Designing a minibinder against SecA

A histidine on a β-strand, with a ring able both to pack and to form hydrogen bonds, was the most distinctive residue of this site on preprotein translocase subunit SecA from Lysinibacillus endophyticus. The binder was an 89-residue miniprotein. All structures and binding effects described here were predicted by computer, and none was measured in a laboratory.

Target sequence: MYAVHFYEKNNLILSQLLNEVPLEGAAIKIKGRKGTVLSVTDVDGYRYHIAVELEVKKKQAPVLSALDKKKRR

Starting binder: SEPFEFNEKQINSVKSPRNLRIVVTFLMDVVAKFPGVPARFRRRGRRLRRRVRRLARSGSRRAFRRIKRQIKRTGRRLQRAIRRIARNQ

The predicted pose of the binder on its target:
């Protein structure tokens, strides 16, 4: 078990306890957002700092979900 | 979204003093990253870490449950405090 802190451009975006530490270059998802591990820093064998790059948020609602439901019905 | 998310579900599944120590270390690391956090959180974190260390020696199940509950409560309060600091910038 490791204490893992995820950073996006010096901003802590997620702190988690994990059984495995992500590798550099790995694809990841953080709360449904896709991203890539830029770097992994081992602080003291228990704590890891992970720099990530995440895709830009889209403000668009899930239009497909609305169409699929045929909301009048 | 908030820079710190405390997931109590992960803490509920913790069954060893070693893993409790990792959780406390995690909380103290978060406290260190937010300089506006009240000093009581650092002090409480140090105390909890000492108790977990002693717990690992004694093996007391009552102490384990009590310390685990205190850690969960501290994490909730820390999350709320950090949310406040982020708003008050």
């Amino acid at each position: 078990m490791y204490a893992v802190h995820f950073y996006e451009k010096n901003n802590l975006i997620l702190s988690q306890l994990l059984n495995e530490v992500p590798l550099e270059g790995a694809a990841i998802k953080i709360k449904g957002r896709k991203g890539t591990v830029l770097s992994v820093t081992d602080v003291d064998g228990y704590r890891y700092h992970i720099a990530v790059e995440l895709e830009v948020k889209k403000k668009q609602a899930p239009v497909l979900s609305a169409l699929d439901k045929k909301k009048r019905r | 979204s908030e820079p710190f998310e405390f997931n109590e579900k992960q803490i509920n599944s913790v069954k060893s003093p070693r893993n409790l120590r990792i959780v406390v270390t995690f909380l103290m690391d978060v406290v260190a990253k937010f300089p506006g956090v009240p000093a009581r959180f650092r002090r409480r974190g140090r105390r909890l870490r000492r108790r977990v260390r002693r717990l690992a020696r004694s093996g007391s199940r009552r102490a384990f449950r009590r310390i685990k509950r205190q850690i969960k409560r501290t994490g909730r309060r820390l999350q709320r405090a950090i949310r406040r600091i982020a708003r008050n910038q």

In the starting model, the binder's second helix lay across the target's strands, with F26, D29 and K33 gathered around the histidine, target H5. The binder's N-terminal loop ran beside target L12 and L14. Each design was made from the best one so far, called the parent, and compared with it.

The first design was I22Y/F26E/D29E, all in the second helix. I22 had packed against target M1 and Y46, and F26 against target A3, H5, S15 and L17. D29 had hydrogen-bonded to target H5 and formed a salt bridge with target R47. The design ranked worse and was dropped. It had no reliable binding pose. Placing a charge on the largely nonpolar surface under F26 was a plausible cause, but the mutations were not tested separately.

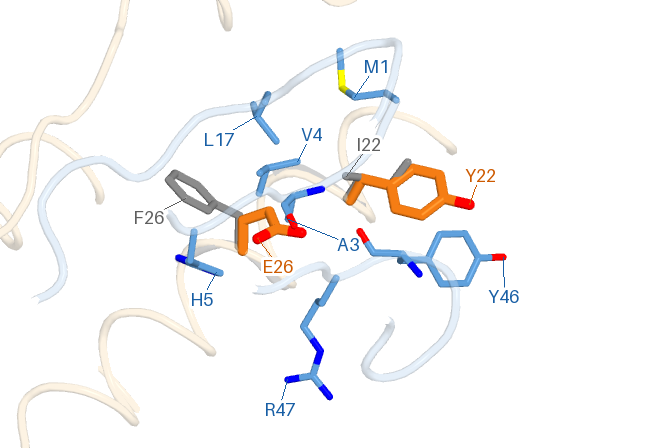
F26E and I22Y, laid onto the parent's pose near target M1, H5, L17 and Y46, with old side chains gray, new ones orange and target residues blue. Throughout, dashed lines are the polar contacts of just the one model drawn; the description keeps to bonds found in a majority of the models.

N19H/F26I/D29E changed the same phenylalanine and aspartate, along with N19, which had rested on target M1. Predicted affinity decreased, and the parent was kept. Again the binder could not be placed with confidence. Isoleucine is hydrophobic but lacks a broad, flat ring, so it may have covered the site poorly. Both designs so far also shared D29E, however, so position 26 could not take the blame alone.

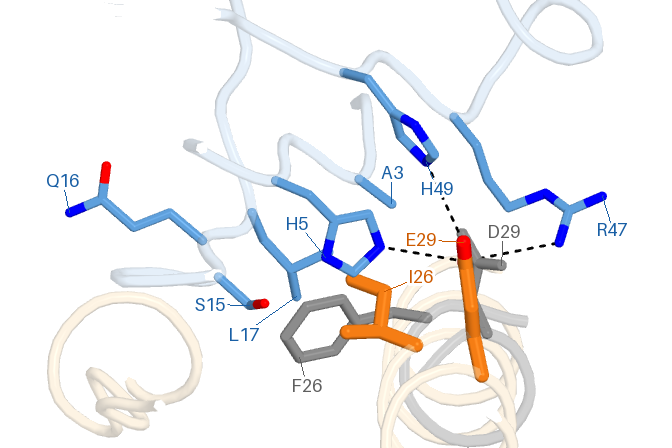
F26I and D29E near target A3, H5, L17 and R47.

S1P replaced the binder's first residue, which had only grazed target K31. The ranking was essentially unchanged, and serine stayed. Proline made no lasting contact with the target. Elsewhere, binder E5 gained a hydrogen bond to target Q16, while N19 and D29 stopped packing on target M1 and R47, respectively, with no evident net effect.

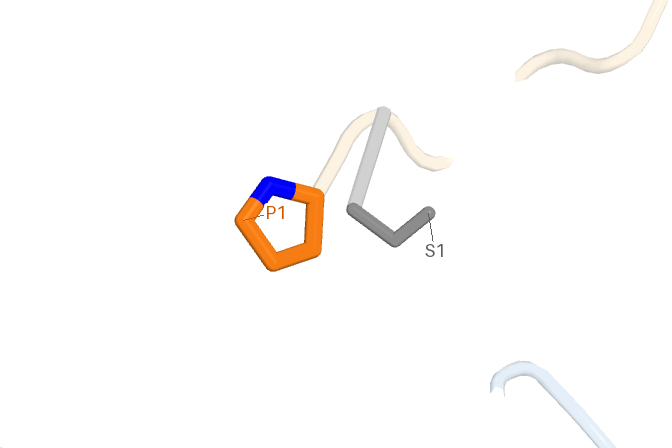
S1P, with the old binder laid onto the new pose and no target residue near enough to draw.

F34I altered the loop after the second helix, where phenylalanine had packed against target L12. Predicted affinity increased greatly, and this design became the parent. Isoleucine only brushed L12, while binder P3 gained packing on target I13. The other shifts, at binder E5, N19 and D29, repeated those seen with S1P, which had brought no benefit. The smaller side chain may have let the N-terminal loop settle against the target, although the contacts did not fully explain so large a gain.

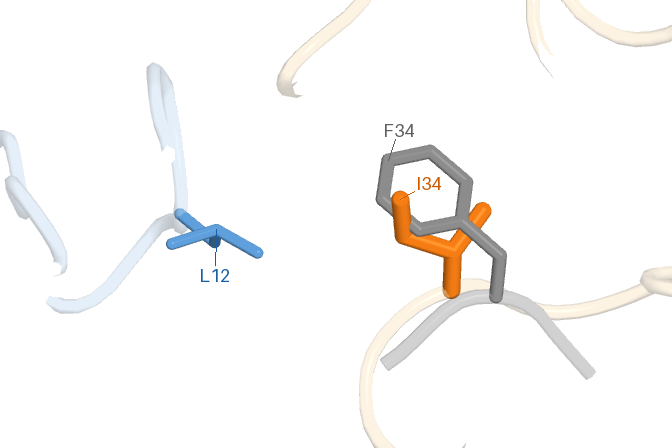
F34I beside target L12, with the old binder laid onto the new pose.

Next came E5A/I11M/D29I. In the new parent, E5 made a backbone-to-backbone hydrogen bond with target S15 and also bonded to target Q16. I11, in the first helix, lightly touched target L17, and D29 packed on target H5 while pairing with target R47. The design was predicted to bind far worse and was discarded. A5 kept only the backbone bond, M11 had no steady contact, and I29 packed on R47 without a salt bridge. Binder T25 also lost target R47, and K33 stopped packing on H5. These losses may have added up, but no single mutation could be held responsible.

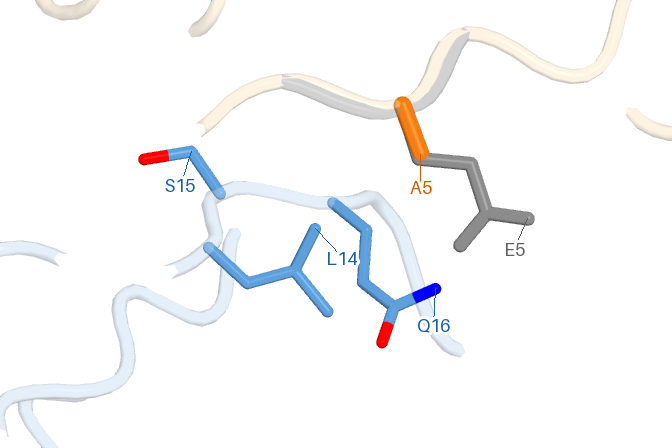
E5A beside target L14, S15 and Q16.

V30H changed a second-helix valine that had made only glancing contact with target H5 and S15. This design ranked far worse, so valine was retained. Histidine touched those residues no more closely, whereas binder K33 lost its packing on H5 and its hydrogen bond to target Y7, and T25 lost target R47. The larger, polar ring probably disturbed the seating of the helix. A residue with little contact of its own could still matter to its neighbors.

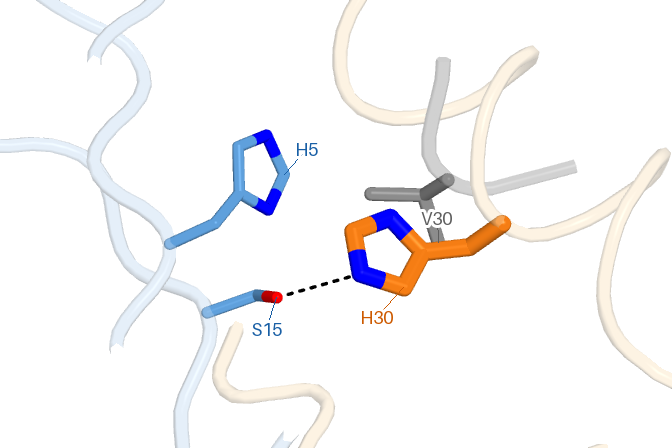
V30H near target H5 and S15.

Q10Y/R18F/F26Y spanned the first two helices. Q10 had packed on target L17 and hydrogen-bonded to its backbone, R18 had just reached target Y46, and F26 had covered target A3, H5 and S15 through L17. Predicted affinity fell sharply, and the mutations were not kept. Yet Y10 packed on target L17, L18 and N19, F18 packed on Y46, and Y26 added hydrogen bonds to the backbone of S15 and Q16. The visible loss was the bond from Q10 to the L17 backbone, which the extra packing may have failed to repay.

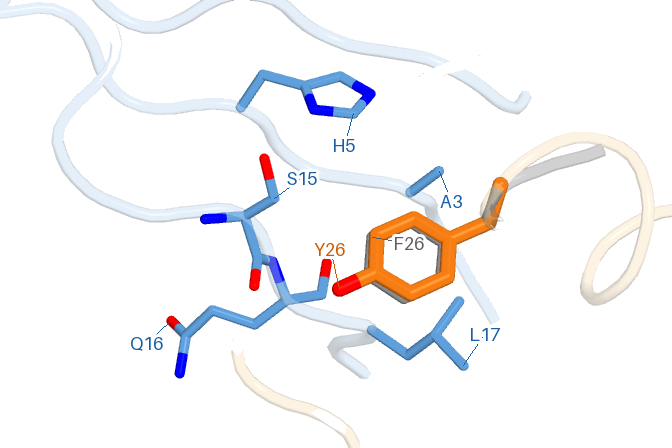
F26Y, one of this design's mutations, with target A3, H5 and S15 through L17.

K33V shortened a lysine near the end of the second helix that had packed on target H5 and L12 and hydrogen-bonded to target Y7. The result was a large decrease in predicted affinity, and the parent stood. Valine kept only the contact with L12. It was probably too short to reach H5, and its branching close to the backbone is also poorly suited to a helix.

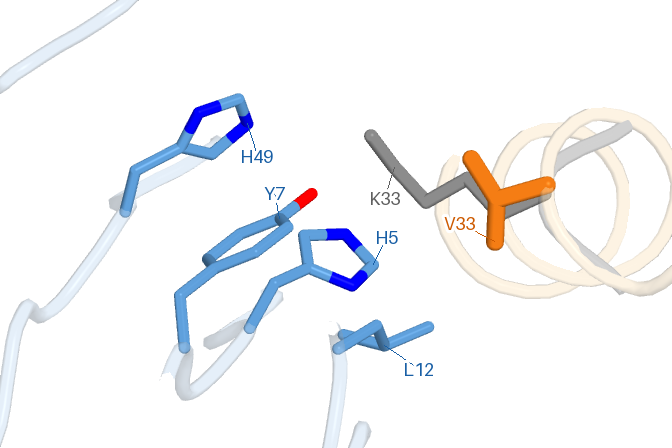
K33V among target H5, Y7, L12 and H49.

E5L replaced the loop glutamate that bonded to the target S15 backbone and to target Q16. It ranked about level with the parent and was not adopted. Leucine preserved the backbone bond and packed against Q16, while binder R18 gained packing and a hydrogen bond with target Y46. The charge at position 5 thus seemed dispensable, perhaps because the backbone bond did not depend on it.

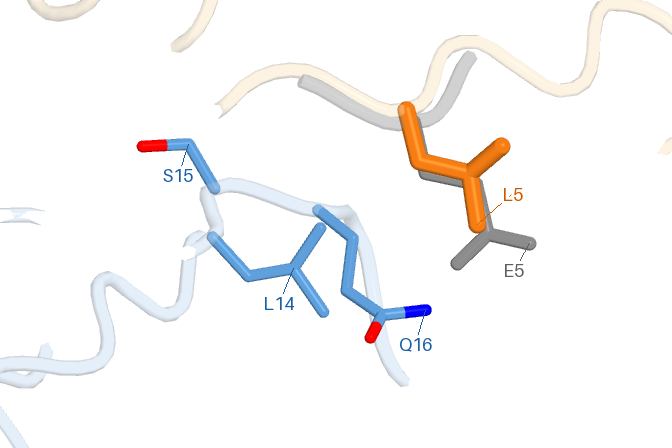
E5L alongside target L14, S15 and Q16.

D29Q removed the charge from the helix residue that packed on target H5 and formed the salt bridge with target R47. Predicted affinity hardly moved, and aspartate remained. Glutamine hydrogen-bonded to H5 and packed on R47, although binder T25 lost its own contact with that arginine. A neutral polar group engaging both target residues could apparently stand in for the ion pair.

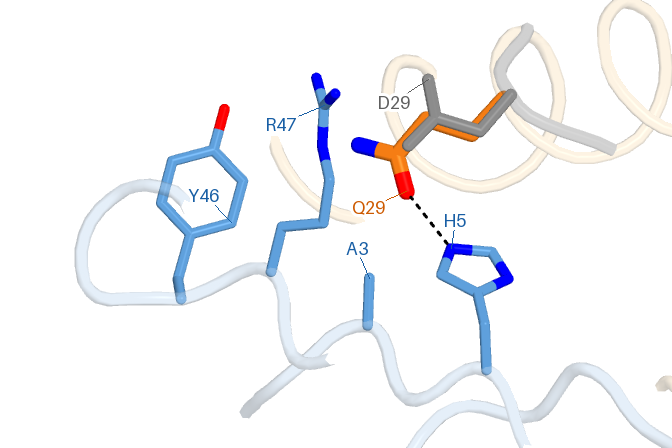
D29Q with target A3, H5, Y46 and R47.

F26Y was then made alone, adding a hydroxyl to the ring that lay on target A3, H5 and S15 through L17. The design was predicted to bind about as well as the parent, which was kept. Tyrosine preserved the packing and hydrogen-bonded to the backbone of S15 and Q16, and binder E5 gained packing on Q16. The new bonds may only have offset the cost of taking a hydroxyl out of water. This result also suggested that the earlier loss with Q10Y/R18F/F26Y arose from the other two mutations or from the combination.

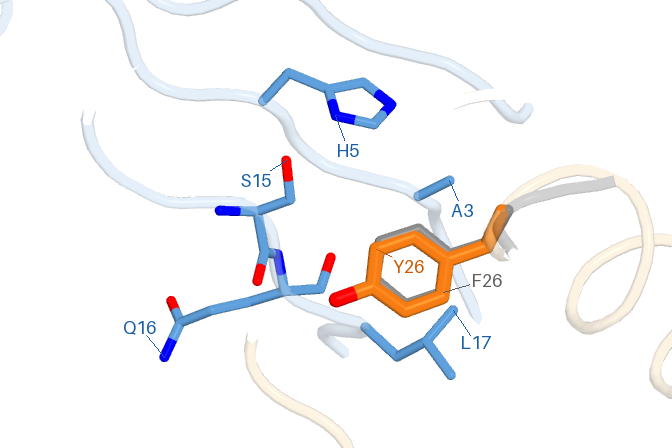
F26Y as a single mutation, with target A3, H5 and S15 through L17.

P3E changed a proline in the N-terminal loop that had packed on target L12 and I13 and shared a backbone hydrogen bond with target S15. The design ranked worse, and proline stayed. Glutamate retained the I13 contact and the backbone bond but lost L12. Proline's compact, nonpolar ring likely suited this hydrophobic patch better, and it may also have stiffened the loop.

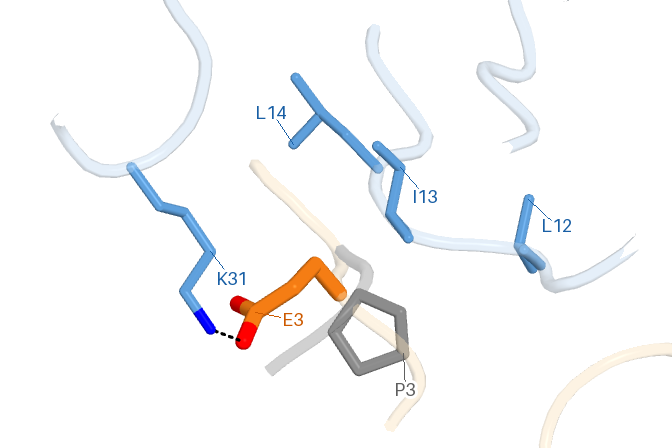
P3E near target L12, I13, L14 and K31.

K33N returned to the lysine that reached target H5, Y7 and L12. Predicted affinity decreased, so the mutation was rejected. Asparagine made only faint contact with H5 and L12 and no bond to Y7. Like valine, it appeared too short for the position, and being polar did not make up for that.

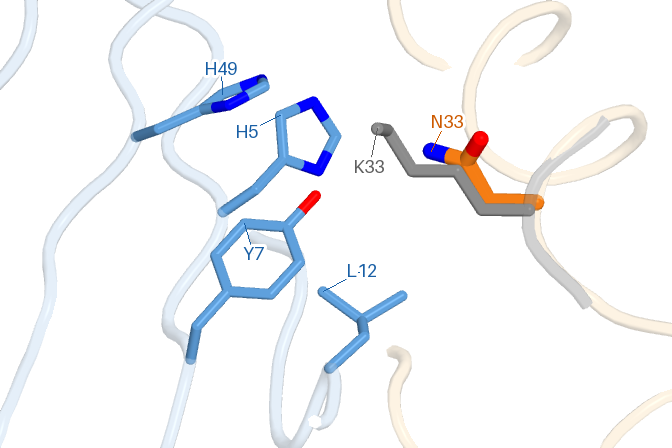
K33N with target H5, Y7, L12 and H49.

D29Y put an aromatic ring in place of the aspartate that contacted target H5 and R47. It was predicted to bind worse and was set aside. Tyrosine packed on target H5 and H49 and hydrogen-bonded to target Y7, but it no longer engaged R47, and binder K33 lost both H5 and Y7. The ring seemed to compete with its neighbor for the same surface, a conflict that glutamine had avoided.

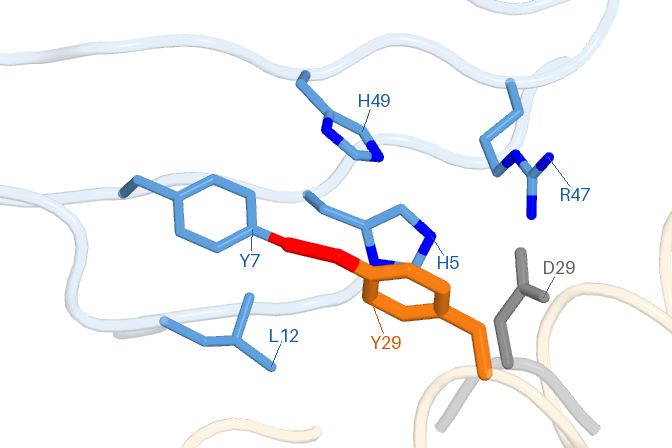
D29Y among target H5, Y7, L12, R47 and H49.

S1E revisited the first residue, whose backbone was hydrogen-bonded to target K31 in this parent. There was no appreciable change in rank, and serine was kept. Glutamate packed on K31 and formed a salt bridge with it. Such a pair at a flexible chain end probably contributes little, since water competes for both charges.

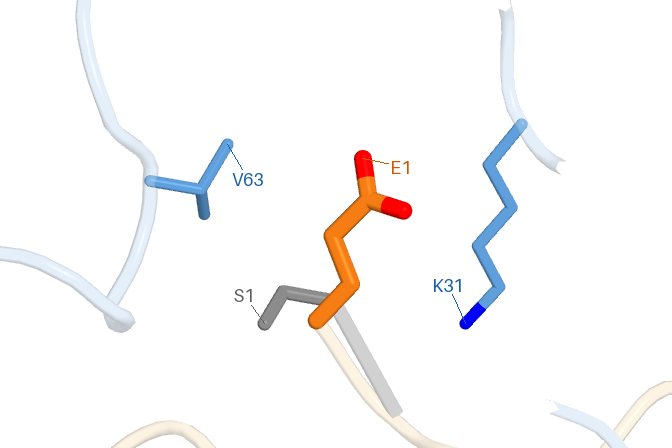
S1E near target K31 and V63, with the old binder laid onto the new pose.

In E5Y/V14I/V23F, each residue was enlarged. E5 had bonded to target S15 and Q16, V14 in the loop between the first two helices had packed on target M1, and V23 in the second helix had packed on target L17. The design ranked far below the parent and was abandoned. I14 and F23 kept their predecessors' partners, and binder N19 regained M1, but Y5 lost the hydrogen bonds and scarcely touched S15. Disrupted backbone pairing was one likely cause, and crowding by F23 could not be excluded.

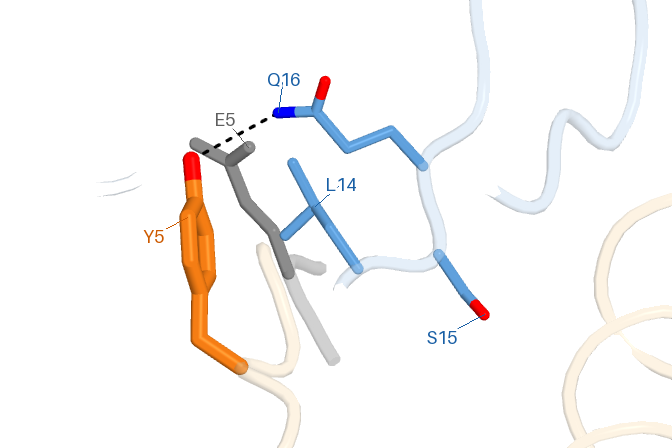
E5Y beside target L14, S15 and Q16.

E2N/V14I/R42K combined milder substitutions. The backbone of E2 had hydrogen-bonded to target K31, V14 had packed on target M1, and R42, in the third helix, had made no steady contact with the target. Predicted affinity increased, and this design became the parent. N2 and I14 kept the same contacts and K42 still had none, so the contacts did not explain the gain, nor could it be assigned to one mutation. It did show that V14I could be tolerated.

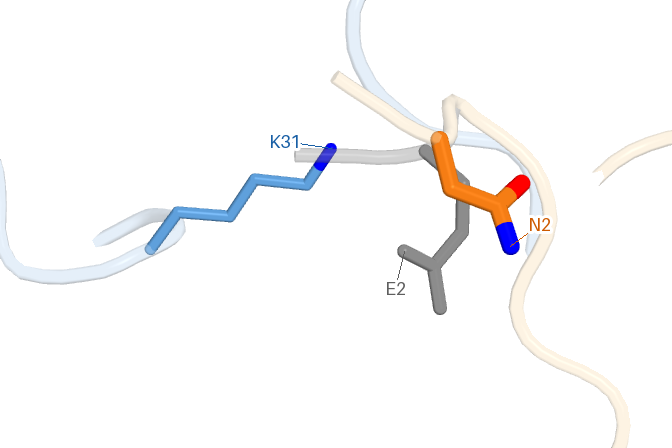
E2N beside target K31.

K33L was made on this new parent, replacing the lysine that packed on target H5 and L12 and bonded to target Y7. The design ranked better and was kept. Leucine packed on H5 and gave up the other contacts. Meanwhile, binder D29 gained packing and a hydrogen bond with H5, and I34 packed on L12. Unlike valine and asparagine, leucine offered enough nonpolar reach to lie against the histidine, and it favors helices. Packing on H5 therefore seemed more important than the bond to Y7.

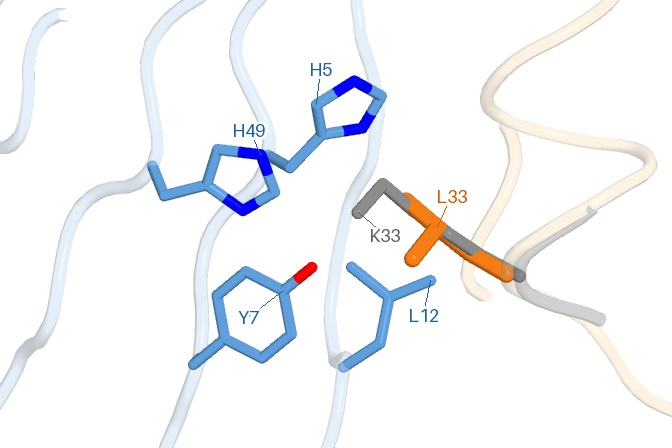
K33L with target H5, Y7, L12 and H49.

That design was the best overall. It carried E2N/V14I/K33L/F34I/R42K, had a confidently modelled interface, and was predicted to bind far better than the starting binder.

Final binder: SNPFEFNEKQINSIKSPRNLRIVVTFLMDVVALIPGVPARFKRRGRRLRRRVRRLARSGSRRAFRRIKRQIKRTGRRLQRAIRRIARNQ

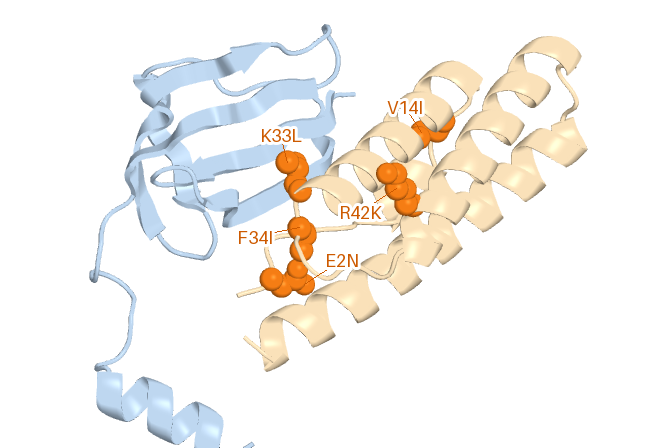
The final complex, with the target pale blue, the binder pale orange and side chains that differ from the start shown as orange spheres.

For this target, the predictions favored a helix fitted closely around target H5. Binder position 26 suited an aromatic ring, phenylalanine or tyrosine, over target A3, H5 and S15 through L17. Position 29 suited aspartate or glutamine, engaging both H5 and target R47. Leucine did best at 33, with a small valine at 30 and isoleucine in preference to phenylalanine at 34. Along the edge of the site, the favored designs kept proline at 3 against target L12 and I13, backbone bonds from positions 3 and 5 to target S15, and Q10 bonded to the target L17 backbone. Aliphatic residues at 14, 22 and 23 covered target M1, Y46 and L17.

The changes to avoid, by the same predictions, were valine or asparagine at 33, histidine at 30, tyrosine at 29 and glutamate at 3. Nonaromatic residues at 26 and large rings at 5, 10, 18 or 23 were also suspect, though they were tried only in combinations. An added salt bridge at the N terminus or extra hydrogen bonds from position 26 brought no predicted gain, whereas the helpful single mutations placed aliphatic side chains beside target H5 and L12.